The target was a Sigma-70-like protein from Dinghuibacter, possibly a single domain of it: MKERNTHLLDVADVPEDTLISLMKAGETKAYRYFFWEYADYVNTLAHSLLSNPEDAQVVMQQIMRDVWTKRKTSWLKAPLKPFLYREVYRQCQPFLEGKRRASLLGRLFRP

The starting binder was an antibody Fv, each chain numbered sequentially: VH: EVQLVESGGGLVQPGGSLRLSCAASGFTSSFKFDHWVRQAPGKGLEWVASIFSFIDSTSYADSVKGRFTISADTSKNTAYLQMNSLRAEDTAVYYCAREKKLYIAYWGQGTLVTVSS VL: DIQMTQSPSSLSASVGDRVTITCRASQSIGSWLAWYQQKPGKAPKLLIYSASSLQSGVPSRFSGSRSGTDFTLTISSLQPEDFATYYCQQNYDDTLTFGQGTKVEIK

This is the structural model for those sequences.
Amino acid sequence: MKERNTHLLDVADVPEDTLISLMKAGETKAYRYFFWEYADYVNTLAHSLLSNPEDAQVVMQQIMRDVWTKRKTSWLKAPLKPFLYREVYRQCQPFLEGKRRASLLGRLFRP
Amino acid sequence: EVQLVESGGGLVQPGGSLRLSCAASGFTSSFKFDHWVRQAPGKGLEWVASIFSFIDSTSYADSVKGRFTISADTSKNTAYLQMNSLRAEDTAVYYCAREKKLYIAYWGQGTLVTVSS
Amino acid sequence: DIQMTQSPSSLSASVGDRVTITCRASQSIGSWLAWYQQKPGKAPKLLIYSASSLQSGVPSRFSGSRSGTDFTLTISSLQPEDFATYYCQQNYDDTLTFGQGTKVEIK
């Protein structure tokens, strides 16, 4: 059967399990759809935690790359927004820990 | 103001090579979905190639497969089209274009490539 | 590959006329279709995406619709600035095929 089952449906709400299945199958258009639907959500969450737009972009880009590179593992799962929220929180921690350490050192060593 | 600017067009002999560049500026997003679309003189639009550099995904029109290579340098916010083994039928204005929400929404001014003896 | 067949190839109309341009896909593509306007010497401009969604900044006299594999661009009241060539483009698969274009001339 020739017709690829790349059924990025013409409805506004692609089912999350369908989207995940298509990404696991390597359908790059499914990933592009995912990127456009969720990248801003991820960036906004990271920015709210870090208050630095450059750091938020780093976190967002890493999470979005991880979704593609780990797409075939059980790590990527629905529901997507709670999953991404947890990943944002987890991947922001090194940046937050760095801020706390820098603030502490600044207080301890100011003239 | 968002802007796409093509460069690198010119006159080249059949069998020759040319590299087109597309410099992007004013975009707030760091990710890129870039396309090349060409238009032969007096003819319609023809899609040539696409790249989503974030995951190294590329696609090509059959008419250019094996001869053209699309690439991007995200640090320079620039896309490239390497054109090898050029033919007279590759003569066209080449537009770079950027996608928004899966559809091409931003276009450059175009650069003319002429393949002639 | 998916073929996109536009009709008519060209048309002439007066200011105020309702203009309809059609595009037929050689297979089902859902609503994965865009319409572009191109004026002489200029780059194309996106008008309609997802078959019927109006791009920001595009006048409301432009509209798009779908019936199966048939897609329609309508200009409800043609204006002098609408003299241009119009292209449909499928975005269902990785080969982003354009229709051959429809030239609209103002009488």
């Amino acid at each position: 059967m020739k017709e690829r089952n790349t059924h990025l449906l013409d409805v506004a709400d692609v089912p999350e399990d369908t989207l995940i299945s298509l990404m696991k199958a390597g359908e790059t258009k499914a990933y592009r759809y995912f990127f456009w639907e969720y990248a801003d959500y991820v960036n906004t969450l990271a920015h709210s935690l870090l208050s630095n737009p450059e750091d938020a972009q780093v976190v967002m880009q890493q999470i979005m790359r991880d979704v593609w590179t780990k797409r075939k593992t059980s790590w990527l799962k629905a529901p997507l927004k709670p999953f991404l929220y947890r990943e944002v929180y987890r991947q922001c921690q090194p940046f937050l820990e760095g801020k706390r350490r820098a603030s502490l050192l600044g207080r301890l060593f100011r003239p | 103001e968002v802007q796409l600017v093509e460069s690198g067009g010119g006159l080249v002999q059949p069998g020759g090579s040319l590299r087109l560049s597309c410099a992007a500026s004013g975009f707030t997003s760091s990710f890129k979905f870039d396309h090349w679309v060409r238009q032969a003189p007096g003819k319609g639009l023809e899609w040539v190639a696409s790249i989503f550099s974030f995951i190294d995904s590329t696609s090509y029109a059959d008419s250019v497969k094996g001869r053209f290579t699309i690439s991007a340098d995200t640090s320079k916010n620039t896309a490239y089209l390497q054109m090898n083994s050029l033919r007279a039928e590759d003569t066209a204005v080449y537009y770079c274009a950027r996608e928004k929400k899966l559809y091409i929404a931003y276009w450059g001014q175009g650069t003319l490539v002429t393949v002639s003896s | 590959d998916i073929q996109m067949t536009q009709s008519p190839s060209s048309l002439s109309a007066s200011v105020g006329d309702r203009v309809t341009i059609t595009c037929r896909a050689s297979q089902s593509i859902g609503s994965w279709l865009a319409w572009y306007q191109q004026k002489p010497g200029k780059a194309p401009k996106l008008l309609i995406y997802s078959a019927s969604s109006l791009q920001s900044g595009v006048p409301s006299r432009f509209s798009g619709s779908r019936s199966g594999t048939d897609f329609t661009l309508t200009i409800s009241s043609l204006q002098p600035e609408d003299f241009a060539t119009y292209y449909c483009q499928q975005n269902y698969d990785d080969t982003l095929t354009f229709g051959q274009g429809t030239k609209v001339e103002i009488k």

The site was largely helical. The heavy chain covered the target's aromatic Y31, F35, W36 and W68 and the charged R32 among them, while the light chain reached target K29 and the loop residue D10. All structures and effects described here were predicted, and none came from measurement. Each variant was compared with the parent sequence, meaning the best design up to that point.

The first variant combined heavy F33L with light D94N. The phenylalanine had rested against target R32, F35 and W36, and the aspartate had grazed target T28. With these replacements, the predicted association improved, and both were kept. Heavy L33 touched only R32, which heavy F31 now reached too, and light N94 hydrogen-bonded to T28. A large ring at heavy 33 was apparently dispensable.

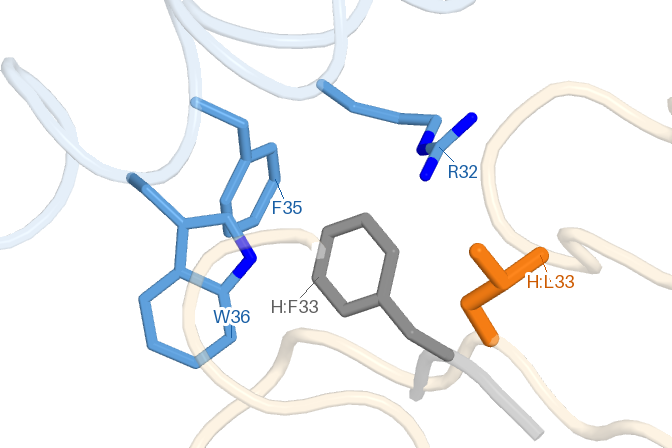
Heavy F33L beside target R32, F35 and W36, with the old side chain gray, the new one orange and target residues blue. These views use one predicted model apiece and draw its polar contacts as dashes; only those that persist from model to model count as bonds in the text.

Heavy F31Y was tried with light Y92G and N94L. Heavy F31 had contacted target R32, F35 and W36, while light Y92 had a backbone hydrogen bond to target K29 and light N94 its bond to T28. The change seemed to hurt modelled binding and was dropped. The heavy tyrosine met only W36, and both light-chain bonds vanished. Leucine has no polar side-chain group to offer a threonine, which may explain part of the loss.

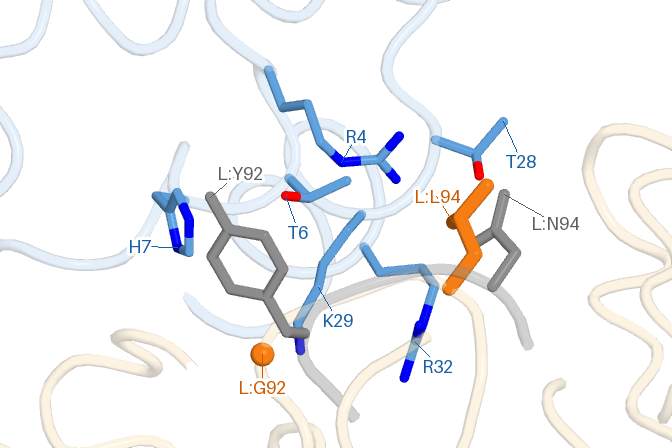
Light Y92G and N94L near target T6, T28 and K29.

Heavy F31Y was next joined by heavy S30I and L33V. In the parent sequence, heavy S30 only skirted target F35, Q57, M60 and Q61, heavy F31 lay on R32, F35 and W36, and heavy L33 on R32. The replacements rendered the binder more potent in prediction, and all were carried forward. Isoleucine settled against F35 and M60, tyrosine kept the ring's contacts and hydrogen-bonded to R32, and valine drew back from R32. The added nonpolar contact and the new bond could both have contributed.

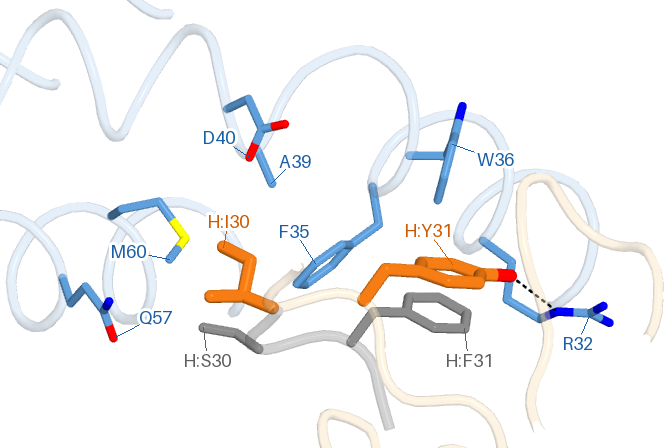
Heavy F31Y and S30I with target R32, F35, W36 and M60.

Heavy Y31L and I55N altered that tyrosine and an isoleucine lodged among target T28, Y31 and W68. Against the target, they made for a far worse predicted binder and were discarded. Leucine retained target F35 and W36 but lost R32, and asparagine found no stable partner. A small amide was probably a poor substitute for hydrocarbon between aromatic rings.

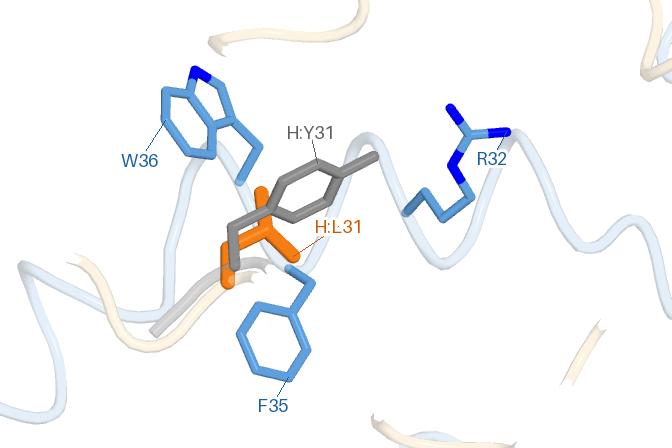
Heavy Y31L with target R32, F35 and W36.

Heavy I30V shortened the side chain lying on target F35 and M60, and light Y92W enlarged a residue whose backbone bonded to target K29. The computed effect on binding was about neutral, so the parent sequence stayed. Valine touched F35 and Q61, while tryptophan preserved the bond and reached target T6 and L9. Either both were tolerated or their effects cancelled.

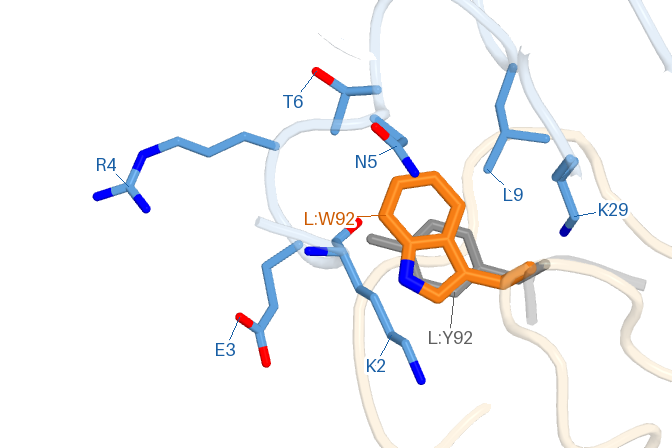
Light Y92W near target T6, L9 and K29.

Another variant carried heavy Y31W, heavy I55H and light S28T. The tyrosine had engaged target R32, F35 and W36, the isoleucine target T28, Y31 and W68, and the serine nothing lasting. When these were made, predicted binding fell steeply, and none was retained. The binder shifted, with tryptophan leaving R32 and W36 to lie on F35, M60 and Q61. Histidine lost T28, and light T28 stayed clear of the target. The larger ring may not have fitted the tyrosine's place.

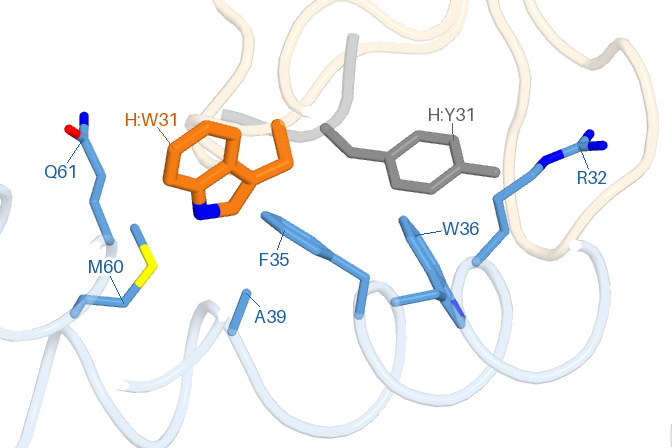
Heavy Y31W with target R32, F35, W36, M60 and Q61.

Heavy F52L and I55V came with light Y92Q. Heavy F52 had covered target Y31, R32 and F35, heavy I55 its usual T28, Y31 and W68, and light Y92 had bonded to K29. With this set, the modelled association deteriorated greatly, and the parent sequence stood. Leucine lost R32, valine kept only target Y31, and glutamine merely brushed K29. Contact had thinned at all three positions, so the cost could not be assigned to one.

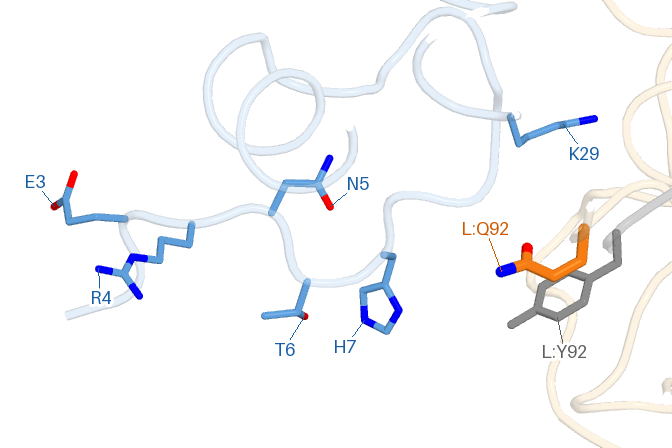
Light Y92Q near target T6, H7 and K29.

Heavy F52D, made alone, put a carboxylate in place of the ring lying on target Y31, R32 and F35. The change seemed to help predicted binding and entered the parent sequence. Aspartate formed a salt bridge with R32, and the binder moved. Heavy Y31 gained contact with target Y31 and heavy L102 with W36, while light N91 gained a hydrogen bond to K29 and light Y92 lost one. Heavy K100 also left W36. Pairing with the arginine's charge was apparently worth more than covering it with a ring.

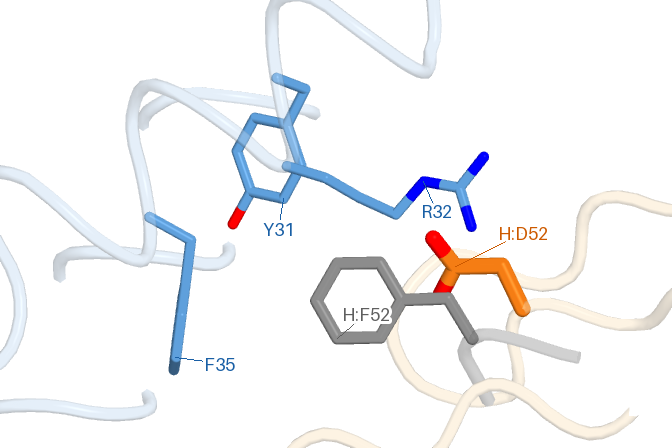
Heavy F52D with target Y31, R32 and F35.

Heavy V33E, F54Y and I55L followed. The valine now touched target R32, and the isoleucine target T28, Y31 and W68. The phenylalanine spanned target Y31, F35, Q61, M64 and R65, with a backbone hydrogen bond to R65. These replacements rendered the binder much less potent in the model and were rejected. Glutamate bridged to R32 and leucine kept the isoleucine's partners, but tyrosine lost Q61, M64 and the bond. Its hydroxyl may have been hard to accommodate, and the extra salt bridge did not rescue the variant.

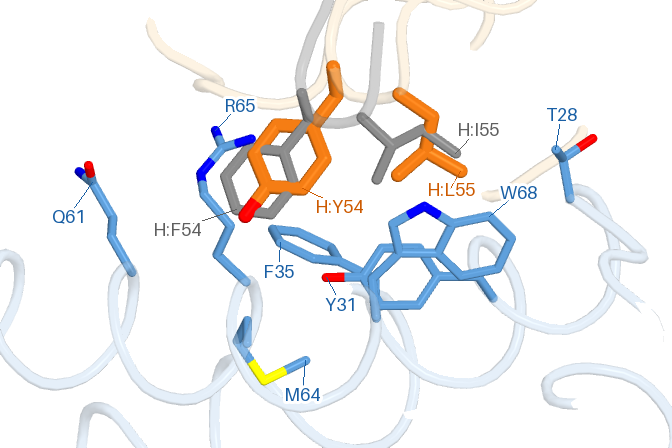
Heavy F54Y and I55L with target T28, Y31, F35, Q61, M64, R65 and W68.

Heavy I30L, I55M and L102R altered three aliphatic contacts. Heavy I30 had lain against target F35, M60 and Q61, heavy I55 against T28, Y31 and W68, and heavy L102 against R32, Y33 and W36. They made for a far worse predicted binder and were abandoned. The complex could not be modelled reliably, leaving no contacts to interpret. Repulsion between the new arginine and target R32 was only a possibility.

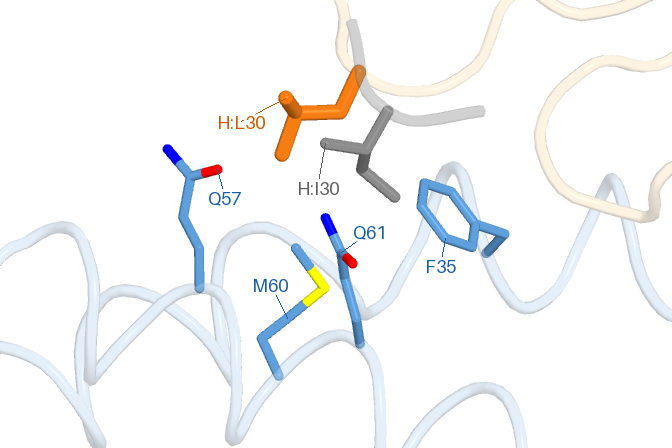
Heavy I30L with target F35, Q57, M60 and Q61.

Heavy S29L and D52N were combined with light G30P. The serine had grazed target W36, the aspartate had paired with R32, and the glycine had no steady partner. The effect on computed binding was a large reduction, and the parent sequence was unchanged. In a shifted complex, leucine made no lasting contact, proline met target D10, and asparagine scarcely reached R32. Since an amide resembles a carboxylate in size, the result was consistent with a need for the charge.

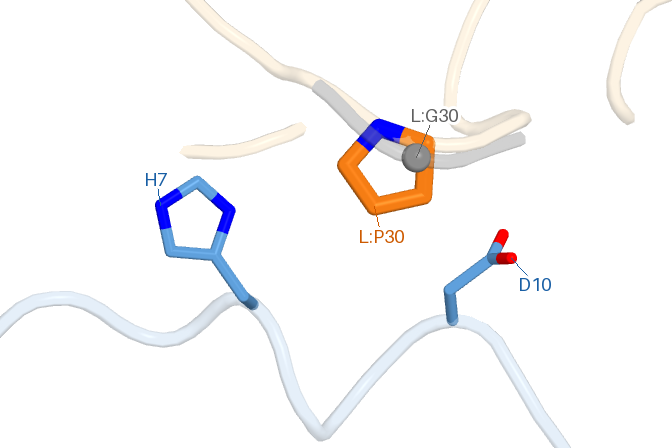
Light G30P near target H7 and D10.

Heavy Y31F and light N94D changed a ring lying on target Y31, R32, F35 and W36 and an amide bonded to target T28. On making them, predicted binding dropped sharply, and the pair was set aside. Phenylalanine kept the same neighbours, whereas aspartate lost the bond and sat near the like-charged target E27. Repulsion or the missing hydroxyl could have been responsible.

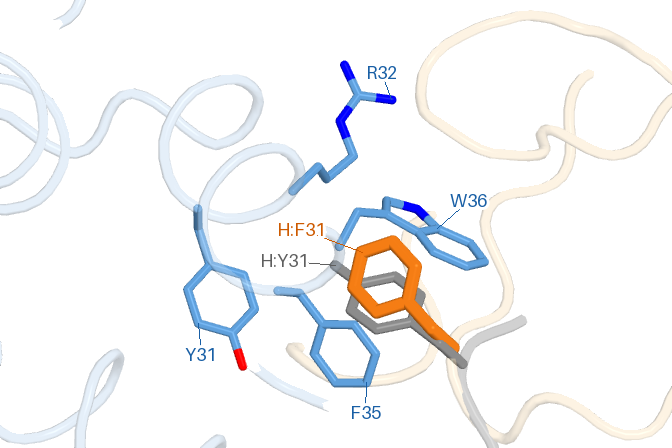
Heavy Y31F with target Y31, R32, F35 and W36.

Heavy Y31F was also tested with heavy F54M and light N91D. Both heavy-chain rings had lain on target Y31 and F35, with heavy F54 extending to Q61, M64 and R65, and light N91 had bonded to target K29. The predicted association weakened greatly, and nothing was kept. The binder shifted, heavy F31 retained only target W36, and methionine lost Q61, M64 and the backbone bond to R65. Salt bridges from light D91 to K29 and R32 apparently could not compensate.

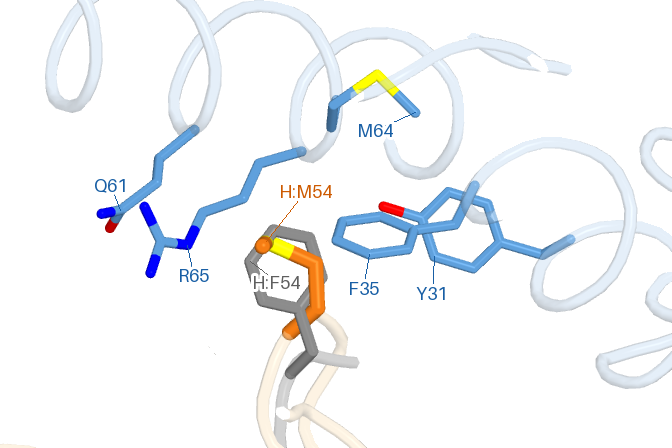
Heavy F54M with target Y31, F35, Q61, M64 and R65.

Heavy F54L replaced the same broadly engaged ring, alongside heavy K101Y, where lysine had touched target W36, and light I29V, where isoleucine had no stable contact. The change seemed to hurt modelled binding badly and was not adopted. Tyrosine still met W36 and valine brushed target L9, but leucine gave up Q61, M64 and the bond to R65. The same loss with leucine, methionine and tyrosine suggested a close fit to phenylalanine.

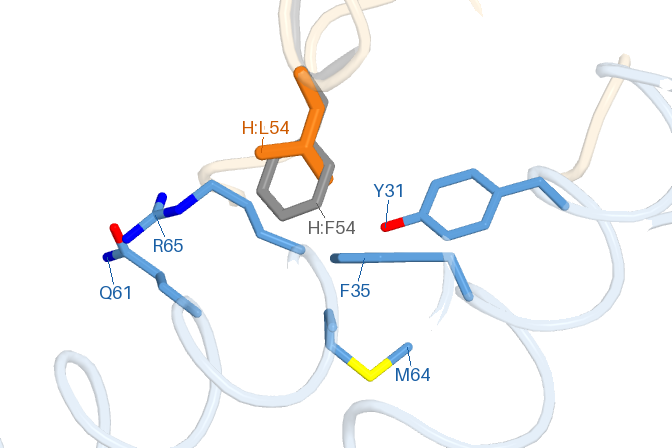
Heavy F54L with target Y31, F35, Q61, M64 and R65.

Heavy S57T was combined with light N94D and L96I. The serine had only grazed target T28, the asparagine had bonded to it, and the leucine had no lasting target contact. These replacements rendered the binder more potent in prediction and formed the new parent sequence. Threonine lay against T28 and W68, plausibly helped by its extra methyl group, while light I96 remained out of contact. Light D94 kept the bond this time, and the light D93 backbone bonded to target K29. Aspartate at light 94 was therefore not necessarily harmful.

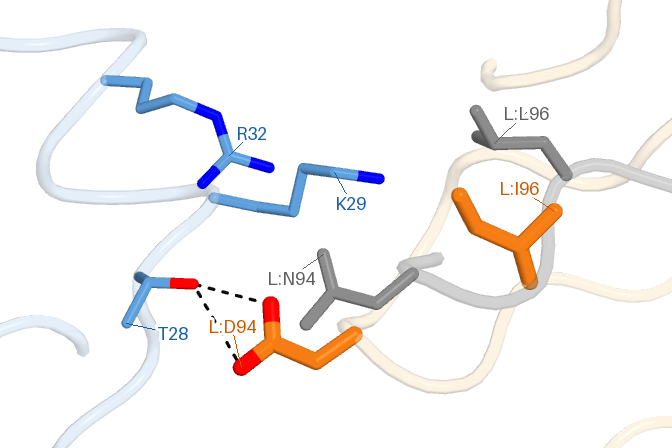
Light N94D and L96I near target T28, K29 and R32.

Heavy Y31F was then paired with light S28Y and D94Q. The tyrosine had contacted target Y31, R32, F35 and W36, the serine nothing steadily, and the aspartate T28. Against the target, these made for a much poorer predicted binder and were discarded. Light Y28 bonded to target D10 and light Q94 to E27 and T28, and phenylalanine kept the tyrosine's neighbours. However, heavy D52 lost its salt bridge and heavy I30 left F35 and M60. The hydroxyl may have helped organize this region, although it was never removed alone.

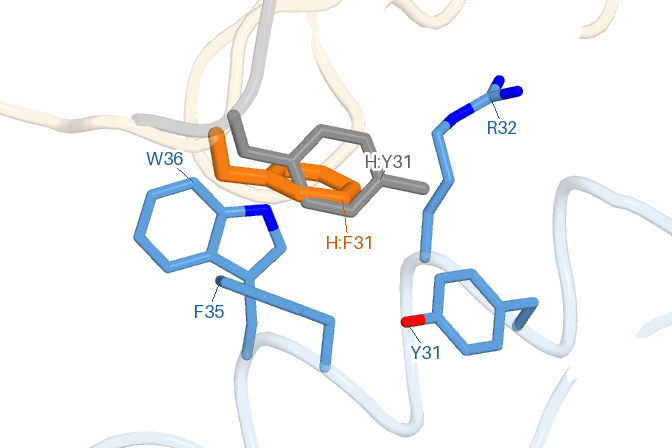
Heavy Y31F amid target Y31, R32, F35 and W36.

Heavy I55V and L102Q were tried with light N91D. The isoleucine had touched target T28, Y31 and W68, the leucine R32, Y33 and W36, and the asparagine had bonded to K29. The effect on predicted binding was a reduction, and the parent sequence remained. The binder shifted, valine lost T28, and glutamine lost W36 while bonding to the K29 backbone. Aspartate bridged to K29, but the polar gains probably did not repay the lost packing.

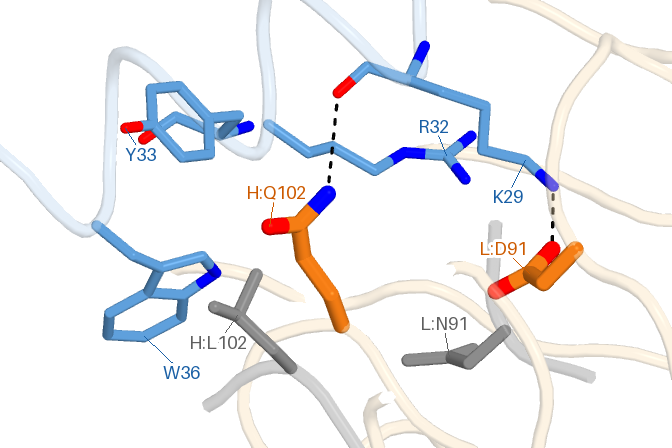
Heavy L102Q and light N91D with target K29, R32, Y33 and W36.

The best design overall carried heavy S30I, F31Y, F33V, F52D and S57T and light L96I, with light 94 restored to aspartate. It had a confidently modelled interface and was predicted to bind far better than the starting antibody: VH: EVQLVESGGGLVQPGGSLRLSCAASGFTSIYKVDHWVRQAPGKGLEWVASIDSFIDTTSYADSVKGRFTISADTSKNTAYLQMNSLRAEDTAVYYCAREKKLYIAYWGQGTLVTVSS VL: DIQMTQSPSSLSASVGDRVTITCRASQSIGSWLAWYQQKPGKAPKLLIYSASSLQSGVPSRFSGSRSGTDFTLTISSLQPEDFATYYCQQNYDDTITFGQGTKVEIK

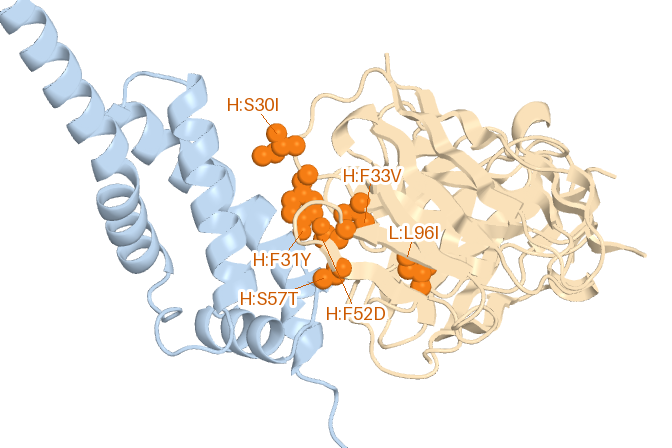
The final complex, with the target pale blue, the binder pale orange and side chains differing from the start as orange spheres.

The predictions favored a binder that answered the charge of target R32 and covered the surrounding aromatic surface with closely fitted side chains. Aspartate at heavy 52, the only replacement tested alone, joined heavy E99 in pairing with R32. The preferred rings were tyrosine at heavy 31 and phenylalanine at heavy 54, while valine sufficed at heavy 33. Branched side chains completed the cover, with heavy I30 on target F35 and M60, heavy I55 and T57 on T28 and W68, and heavy L102 on Y33 and W36. The light chain held target D10 through S31, L9 and V11 through W32, K29 through N91 and D93, and T28 through a polar side chain at 94.

The predictions argued against neutralizing heavy D52, exchanging heavy Y31 or F54, or altering heavy I55 even conservatively, although each of these was tested only alongside other replacements. They also disfavored adding salt bridges or hydrogen bonds at the expense of this packing.